# Minibinder mutants against ribosomal protein uL10

The target is large ribosomal subunit protein uL10.

Target sequence: MNVNLEQKIREKSALVDSLAKEIKDYGSFLVFEYLGLTAEEISQLRSQLRKIDAKLVVHKNNILYRSLQKNGISCDEEIVGPNAILLSKNDISPFQNIAKLAKDKDFLKLKLAYFDNEIIKGDNLSLLATLGSKEDLLVRFSQTILSPLYKFAFMVKNIKSSE

Starting binder: GKKERDALFKKLAEQAQEDMKWAMIQKKLVKSSDPDVFLEGANKFLDALDVILKNVGEAYRDTGNQDAKQALKDVRATRKKVKGMM

Modelled complex:
């Protein structure tokens, strides 16, 4: 009884250590919910990603959480549902493949990403969702770069109103 | 009053800094993904900055307000930075 439990704990810890090392070695990643993909679709996705030196790994959320913690990446939001992690060597192309797939498949939800030493989560995940469409990318880029300008415009309006 | 206005401006400045961080990340993503989209968006951004410069310039000319003067400096610096990236 205790021997089997201890072996299971060691096996989970080894999975955590292995994934944490891969996260560090690749440098960039994207976590997304994959429930709804068929086994054939997952296999095709893995093949596509392998061709561009990216890796798709499926783990239970506990293993994902602990692997991220080992890399100093805090996830404040609860990650629910079955998730996969895409590992990328600081290349945007694998992220585009997932974004294109997510555009056609509403059940694919982006949860967390790490790119260029920045954690991308929450409202900023929509930046990644647009990589699959040129029109969406342009709209979102325009909104993102104009946001600080709108705040300056609001400040100007308040200056004139305070007189 | 003045304290409430200064607090609002400080809050807006902090929010604008955060927005700028994500704009820089998005810039890297867009430029790597589609350089034509990057250039079109950068040009739209510069057009918007020119409108802001005009409006802030009018506010400064009309009021002498030092916050408007500082905003002019900030927008001009941002415009130069964006043009340098193109």
């Amino acid at each position: 009884m205790n021997v089997n439990l201890e072996q299971k704990i060691r096996e989970k810890s080894a999975l955590v250590d292995s994934l944490a090392k891969e996260i560090k070695d690749y440098g960039s990643f994207l976590v997304f919910e994959y429930l709804g993909l068929t086994a054939e679709e997952i296999s095709q996705l893995r093949s596509q990603l392998r061709k561009i030196d990216a890796k798709l790994v499926v783990h239970k959320n506990n293993i994902l959480y602990r692997s991220l913690q080992k890399n100093g990446i805090s996830c404040d939001e609860e990650i629910v549902g079955p998730n996969a992690i895409l590992l990328s060597k600081n290349d945007i192309s694998p992220f585009q493949n997932i974004a294109k797939l997510a555009k056609d498949k509403d059940f694919l939800k982006l949860k967390l990403a790490y790119f260029d030493n920045e954690i991308i989560k929450g409202d900023n995940l929509s930046l990644l969702a647009t990589l699959g469409s040129k029109e969406d990318l342009l709209v979102r880029f325009s909104q993102t770069i104009l946001s600080p300008l709108y705040k300056f415009a609001f400040m100007v309006k308040n200056i004139k109103s305070s007189e | 009053g003045k304290k409430e206005r200064d607090a609002l401006f400080k809050k807006l400045a902090e929010q604008a800094q955060e927005d700028m961080k994500w704009a820089m990340i998005q810039k890297k993503l867009v430029k790597s993904s589609d350089p034509d989209v990057f250039l079109e968006g950068a040009n739209k951004f510069l057009d918007a900055l020119d409108v802001i410069l005009k409006n802030v310039g009018e506010a400064y000319r009309d009021t002498g307000n030092q916050d408007a003067k500082q905003a002019l400096k900030d927008v001009r610096a941002t415009r130069k930075k964006v043009k340098g990236m193109m």

All structures and binding outcomes here are computed predictions, and none has been measured.

## 1. G41L

Q: What happens when G41L puts a leucine into the binder's second helix?

A: The mutant scores below the starting design. Leucine offers a nonpolar side chain where glycine has none, but neither design is placed reliably on the target, so contacts cannot explain the difference. The starting design stays.

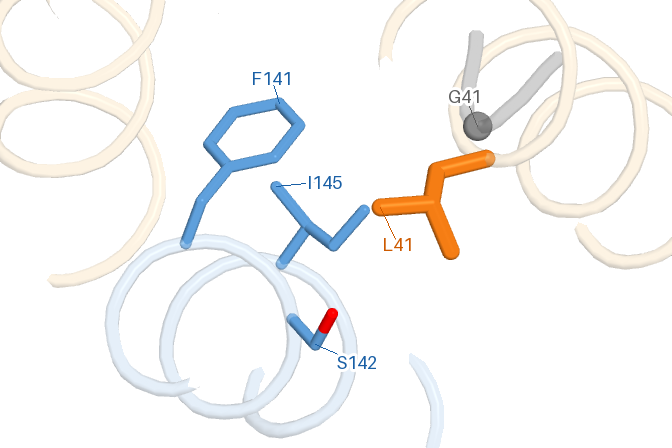
G41L near target F141, S142 and I145, with the old binder laid onto the new pose, the old residue gray, the new one orange and the target's residues blue. The close-ups each come from a single predicted structure, whose polar contacts are dashed; the description keeps to bonds found in a majority of the models.

## 2. K21H+S33Y

Q: How does K21H+S33Y, in the first helix, affect the design?

A: Predicted binding is reduced. Both substitutions introduce rings, replacing a charged lysine and a small serine. The binder's position remains uncertain, leaving no contacts to interpret, and neither change is kept.

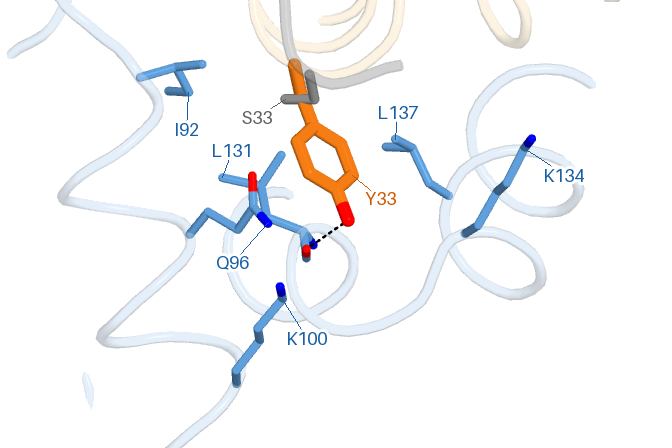
S33Y with target I92, Q96, L131 and L137.

## 3. S33T+A48Y

Q: What about S33T+A48Y, with one substitution in each helix?

A: The calculation disfavors the pair. Threonine adds a methyl group and tyrosine a bulky ring, but there is again no dependable model of the complex to show what they meet. The starting design remains the best design so far.

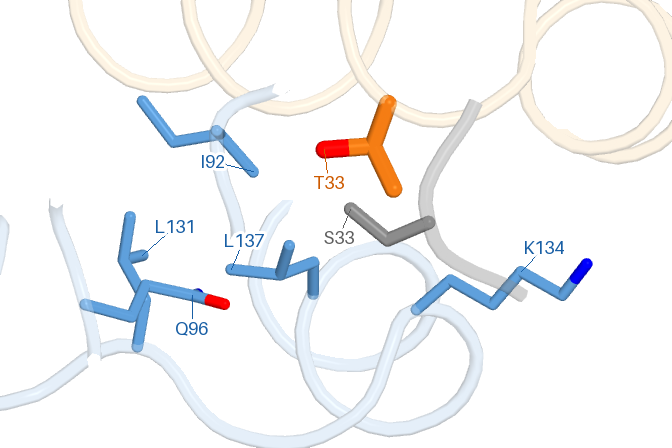
S33T with target I92, Q96, L131 and L137.

## 4. K27L

Q: How does K27L, in the first helix, compare with the starting design?

A: It is predicted to bind better and becomes the best design so far. The binder now takes a well-defined position, with its L27 against target F141. Leucine can cover an aromatic ring without the cost of burying a charge, which probably helps the complex settle.

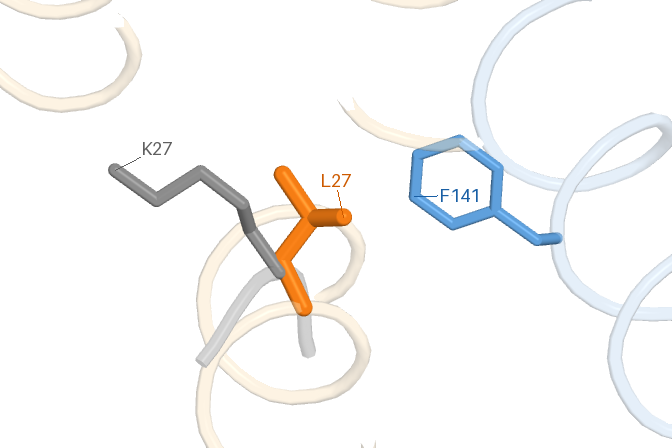
K27L beside target F141.

## 5. R5L

Q: What does R5L do near the start of the first helix?

A: Predicted affinity is lower, so arginine stays. Binder R5 lies against target S162, whereas the mutant cannot be placed with confidence. A long, charged side chain may suit this polar end of the target better than leucine does.

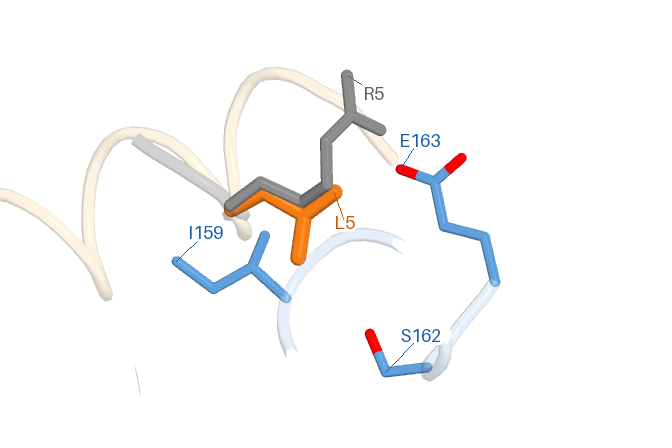
R5L with target I159, S162 and E163.

## 6. A13S

Q: How does the design respond to A13S in the first helix?

A: It scores below the best design so far, and alanine is retained. Binder A13 has no consistent target contact at this stage, yet the mutant's placement becomes uncertain. Contacts do not explain this, though serine's weaker tendency to form helices could contribute.

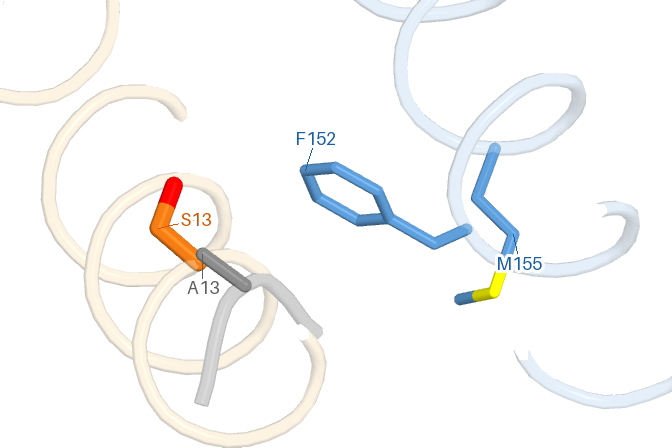
A13S near target F152 and M155.

## 7. L8K+W22D+D62E

Q: What comes of L8K+W22D+D62E, which spans both helices?

A: Predicted binding is sharply reduced, and the set is dropped. Beforehand, binder W22 rests on target N124, while binder L8 and D62 graze target N158 and K160, respectively. Afterward no reliable arrangement remains, so the loss cannot be traced to any one substitution.

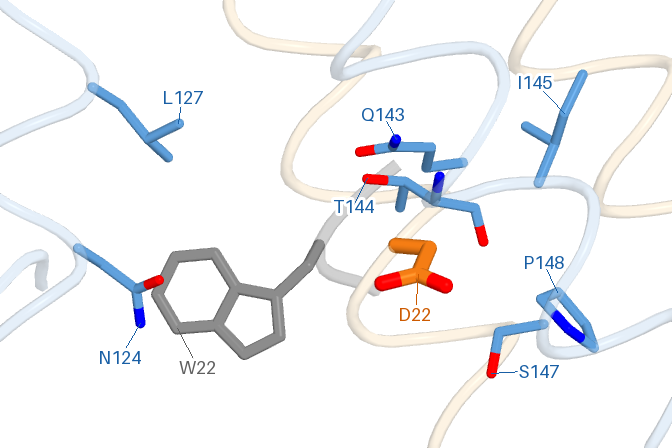
W22D near target N124, L127 and T144, with the mutant laid onto the earlier design's pose.

## 8. W22D+V30L+G41L

Q: And how does the combination W22D+V30L+G41L fare?

A: The calculation favors it, and all three substitutions carry forward. Binder D22 forms a hydrogen bond with target N124, which the tryptophan simply lay against. Binder L30 touches target L137, as valine did. Where binder G41 only brushed target F141, L41 covers both L138 and F141, plausibly filling a nonpolar gap.

Elsewhere, binder K28 trades a salt bridge with target D116 for contact with E118, and binder V37 and E40 leave target L138. W22D and G41L each appeared in a disfavored mutant, so context may matter, but no substitution can be credited separately.

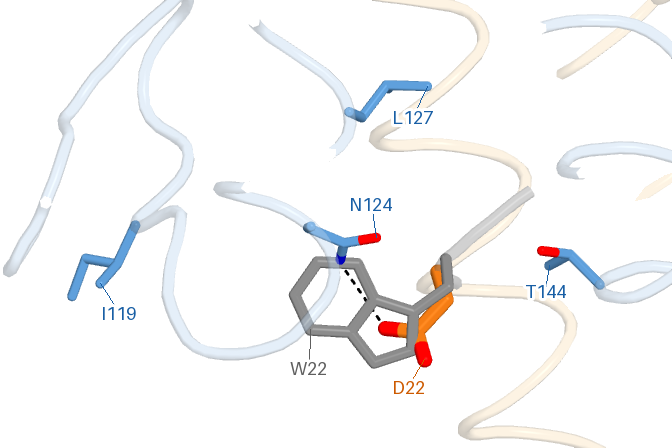
W22D with target I119, N124, L127 and T144.

## 9. D19T

Q: What is the effect of D19T, midway along the first helix?

A: Predicted affinity is higher, making this the best design so far. Binder D19 hydrogen-bonds to target S147, touches P148 and forms a salt bridge with K151. T19 instead sits against target I145 and L149, a nonpolar patch that probably suits an uncharged side chain with a methyl group.

Contacts shift along the helix as well: binder R5 and L8 reach target I159, while binder L12, Q15 and A16 lose target F154, K151 and P148, respectively. A modelled salt bridge is not always worth preserving.

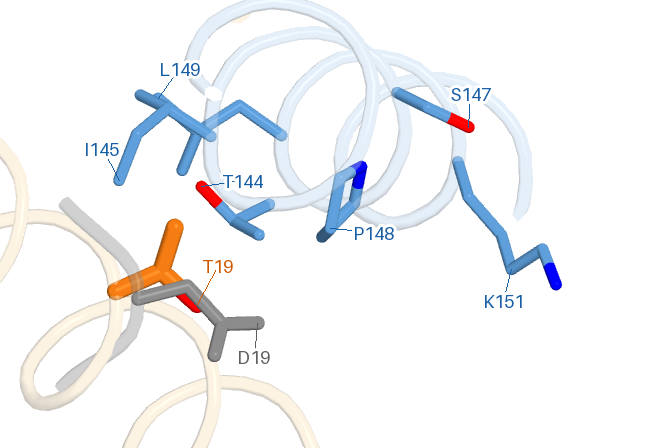
D19T with target I145, S147, P148, L149 and K151.

## 10. E40M

Q: Does E40M, in the second helix, alter the prediction?

A: Predicted binding is essentially unchanged. Binder E40 forms a salt bridge with target K134, whereas methionine leans on target L138, and binder A23 loses target F141. The gain and losses may roughly cancel. Glutamate stays.

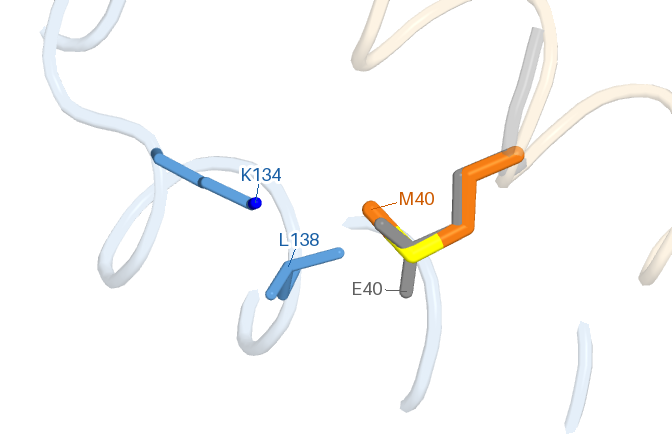
E40M with target K134 and L138.

## 11. L27V+V37Q+A48Y

Q: Where does L27V+V37Q+A48Y leave the design?

A: It scores far below the best design so far and is set aside. Binder V27 still meets target F141. Binder Q37 keeps valine's contact with target L137 but not K134. Binder Y48 touches target L146 and Y150 but lacks the hydrogen bond from A48's backbone to Y150.

Hydrogen bonds from binder Q26 to target T144 and from binder D34 to the backbone of target G132 also disappear. The altered sizes and polarity may together disturb how the helices sit.

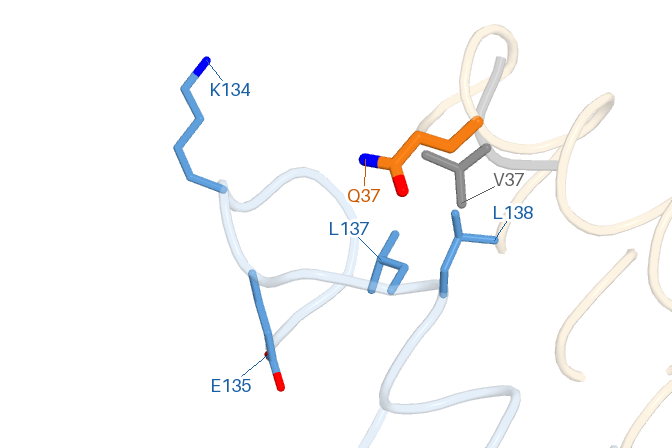
V37Q with target K134, E135, L137 and L138.

## 12. R5M+A23L

Q: What follows from R5M+A23L, both in the first helix?

A: The mutant is predicted to bind much worse, so neither change is kept. Binder M5 still touches target I159 but cannot form arginine's salt bridge with E163. Binder L23 meets only target I145, whereas the smaller alanine also meets F141. Target N124 switches its hydrogen bond from binder D22 to Q26. The lost charge, crowding at position 23, or both could be responsible.

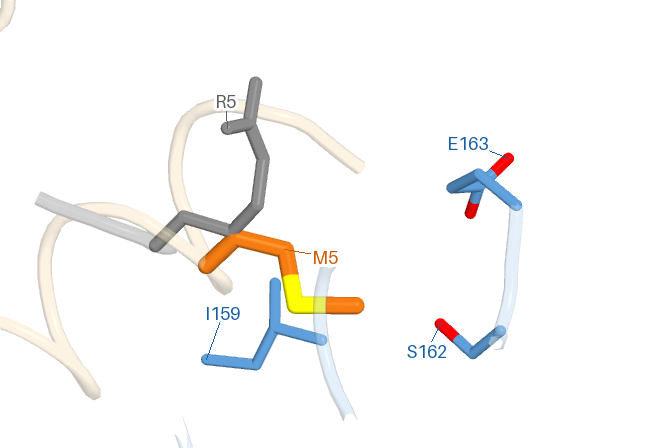
R5M with target I159, S162 and E163.

## 13. A59G

Q: How does A59G, in the second helix, compare?

A: It scores about the same, and alanine remains. Binder A59 only skims target V156 and K160, and glycine keeps a faint contact with K160. Although binder D62 loses its packing against target K160, the methyl group at this edge seems to contribute little.

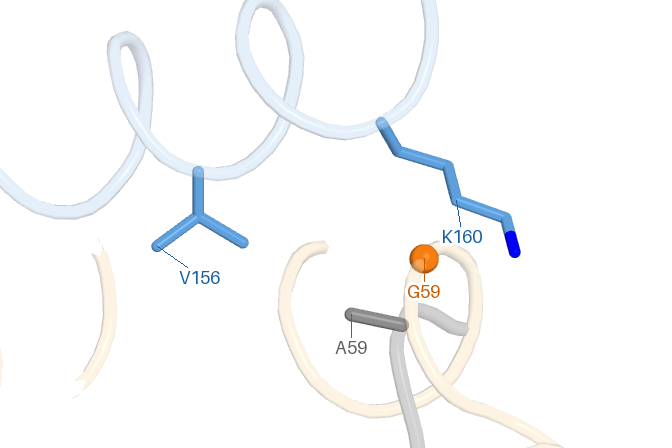
A59G near target V156 and K160.

## 14. N55D

Q: What happens when N55D adds a negative charge to the second helix?

A: Predicted affinity holds roughly level. Binder N55 hydrogen-bonds to the backbone of target A153, while aspartate, lacking the amide donor, only grazes A153, V156 and K157. Some packing elsewhere is lost too. Attraction to target K157 might compensate, though no salt bridge appears. Asparagine is retained.

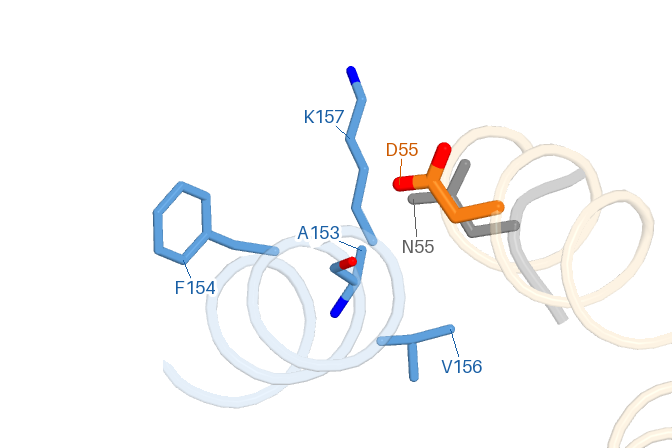
N55D with target A153, F154, V156 and K157.

## 15. K54N

Q: What does the neighboring substitution K54N do?

A: The calculation has no real preference, so lysine stays. Binder K54 sits near the like charge of target K157, and asparagine makes no lasting target contact. Any repulsion relieved may be small, or offset by binder A23 losing touch with target F141.

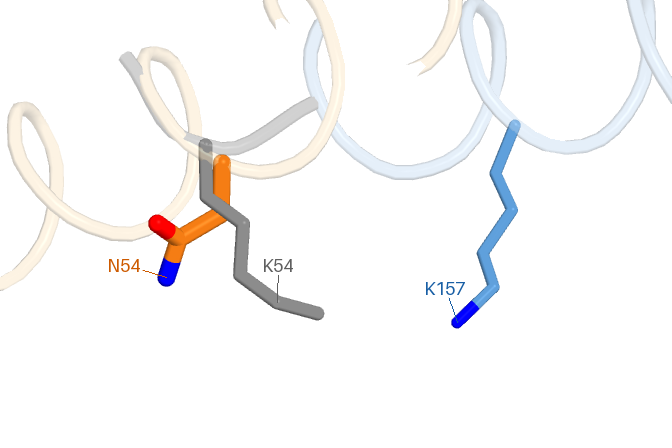
K54N near target K157.

## 16. L8V+I25V+F45I

Q: How does L8V+I25V+F45I, which shrinks three nonpolar side chains, fare?

A: It is disfavored by the calculation and is not carried forward. Binder V8 still reaches target I159, but binder V25 loses target E118. In the second helix, binder I45 keeps target F141 and I145 while giving up phenylalanine's contact with L149. Binder Q26 also moves its hydrogen bond from target T144 to N124. Smaller side chains probably fill the interface less well, though their separate effects are unknown.

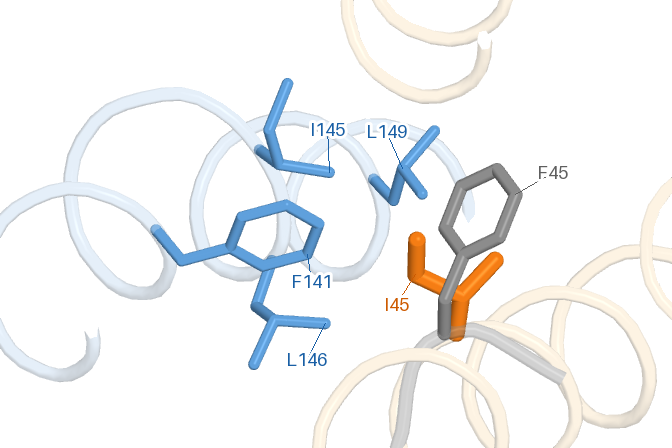
F45I with target F141, I145, L146 and L149.

## 17. L30V+S32A

Q: What results from L30V+S32A, near the end of the first helix?

A: Predicted binding is greatly improved, and both substitutions are kept. Binder position 30 returns to its starting valine and still contacts target L137. Binder A32 meets target I92 and F115, as serine did. Binder E40 regains target L138, while binder L29 loses target I92.

These modest contact changes do not explain so large a gain. Alanine may suit its nonpolar neighbors and the helix better than serine, and valine may fit more easily, but neither is tested alone.

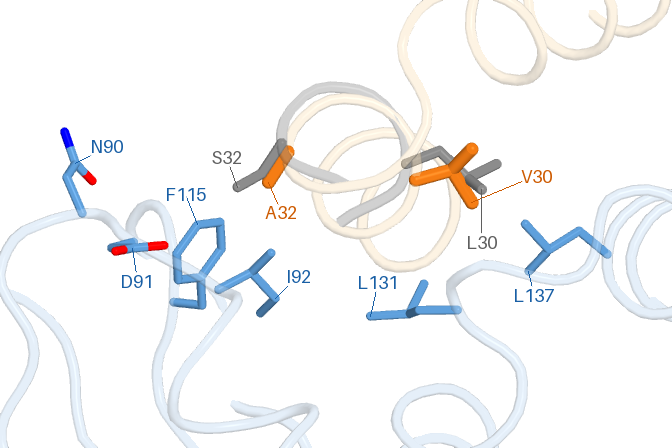
S32A and L30V with target I92, F115, L131 and L137.

## 18. K11E

Q: What does reversing a charge in the first helix with K11E do?

A: Predicted binding is about unchanged, and lysine stays. Neither residue makes steady contact with the target, which probably explains the tolerance. The backbone hydrogen bond from binder A48 to target Y150 is lost without evident cost.

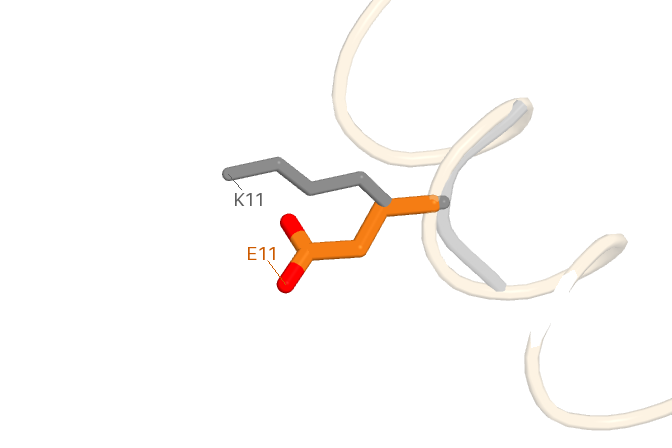
K11E, with no target residue close enough to be drawn.

## The overall best design

Mutant 17 is the best overall and scores far above the start, from which it differs by D19T+W22D+K27L+S32A+G41L.

Final sequence: GKKERDALFKKLAEQAQETMKDAMIQLKLVKASDPDVFLELANKFLDALDVILKNVGEAYRDTGNQDAKQALKDVRATRKKVKGMM

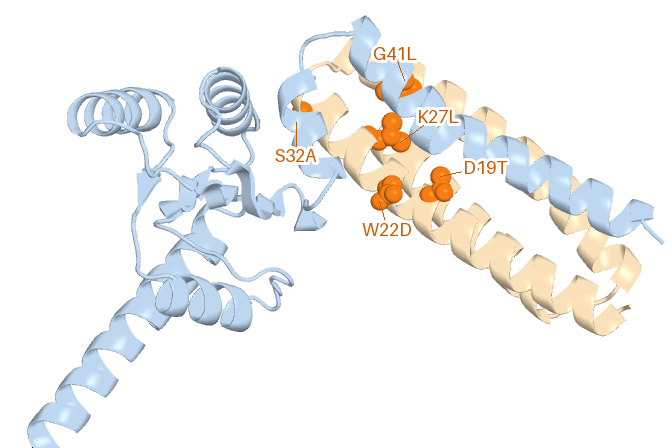
The whole final complex, with the target pale blue, the binder pale orange and the side chains that differ from the start as orange spheres.

## What this target wants from a binder

The predictions favor a nonpolar binder face along the target's helical surface from L137 to V156. Binder L27, L41 and F45 gather around target F141, and binder T19 meets target I145 and L149. Leucine at 27 and threonine at 19 have the clearest support, since each improves predicted binding as a single replacement for a charged residue. Farther along, binder F9, L12, I52 and V56 surround target F152.

Compact side chains appear to suit binder positions 23, 30, 32 and 48, with alanine at 32 facing target I92 and F115, though this evidence comes from combined substitutions. Polar contacts complete the modelled interface: binder D22 and Q26 hydrogen-bond to target N124 and T144, and binder K28, E40 and D62 pair with target E118, K134 and K160. Binder positions 11, 40, 54, 55 and 59 tolerate the substitutions tried, without gain.

The predictions argue against the original charges at binder positions 19 and 27, nonpolar replacements for R5, and serine at 13. They also disfavor the combinations that enlarge binder A23, S33 or A48, or that trim several nonpolar interface side chains at once.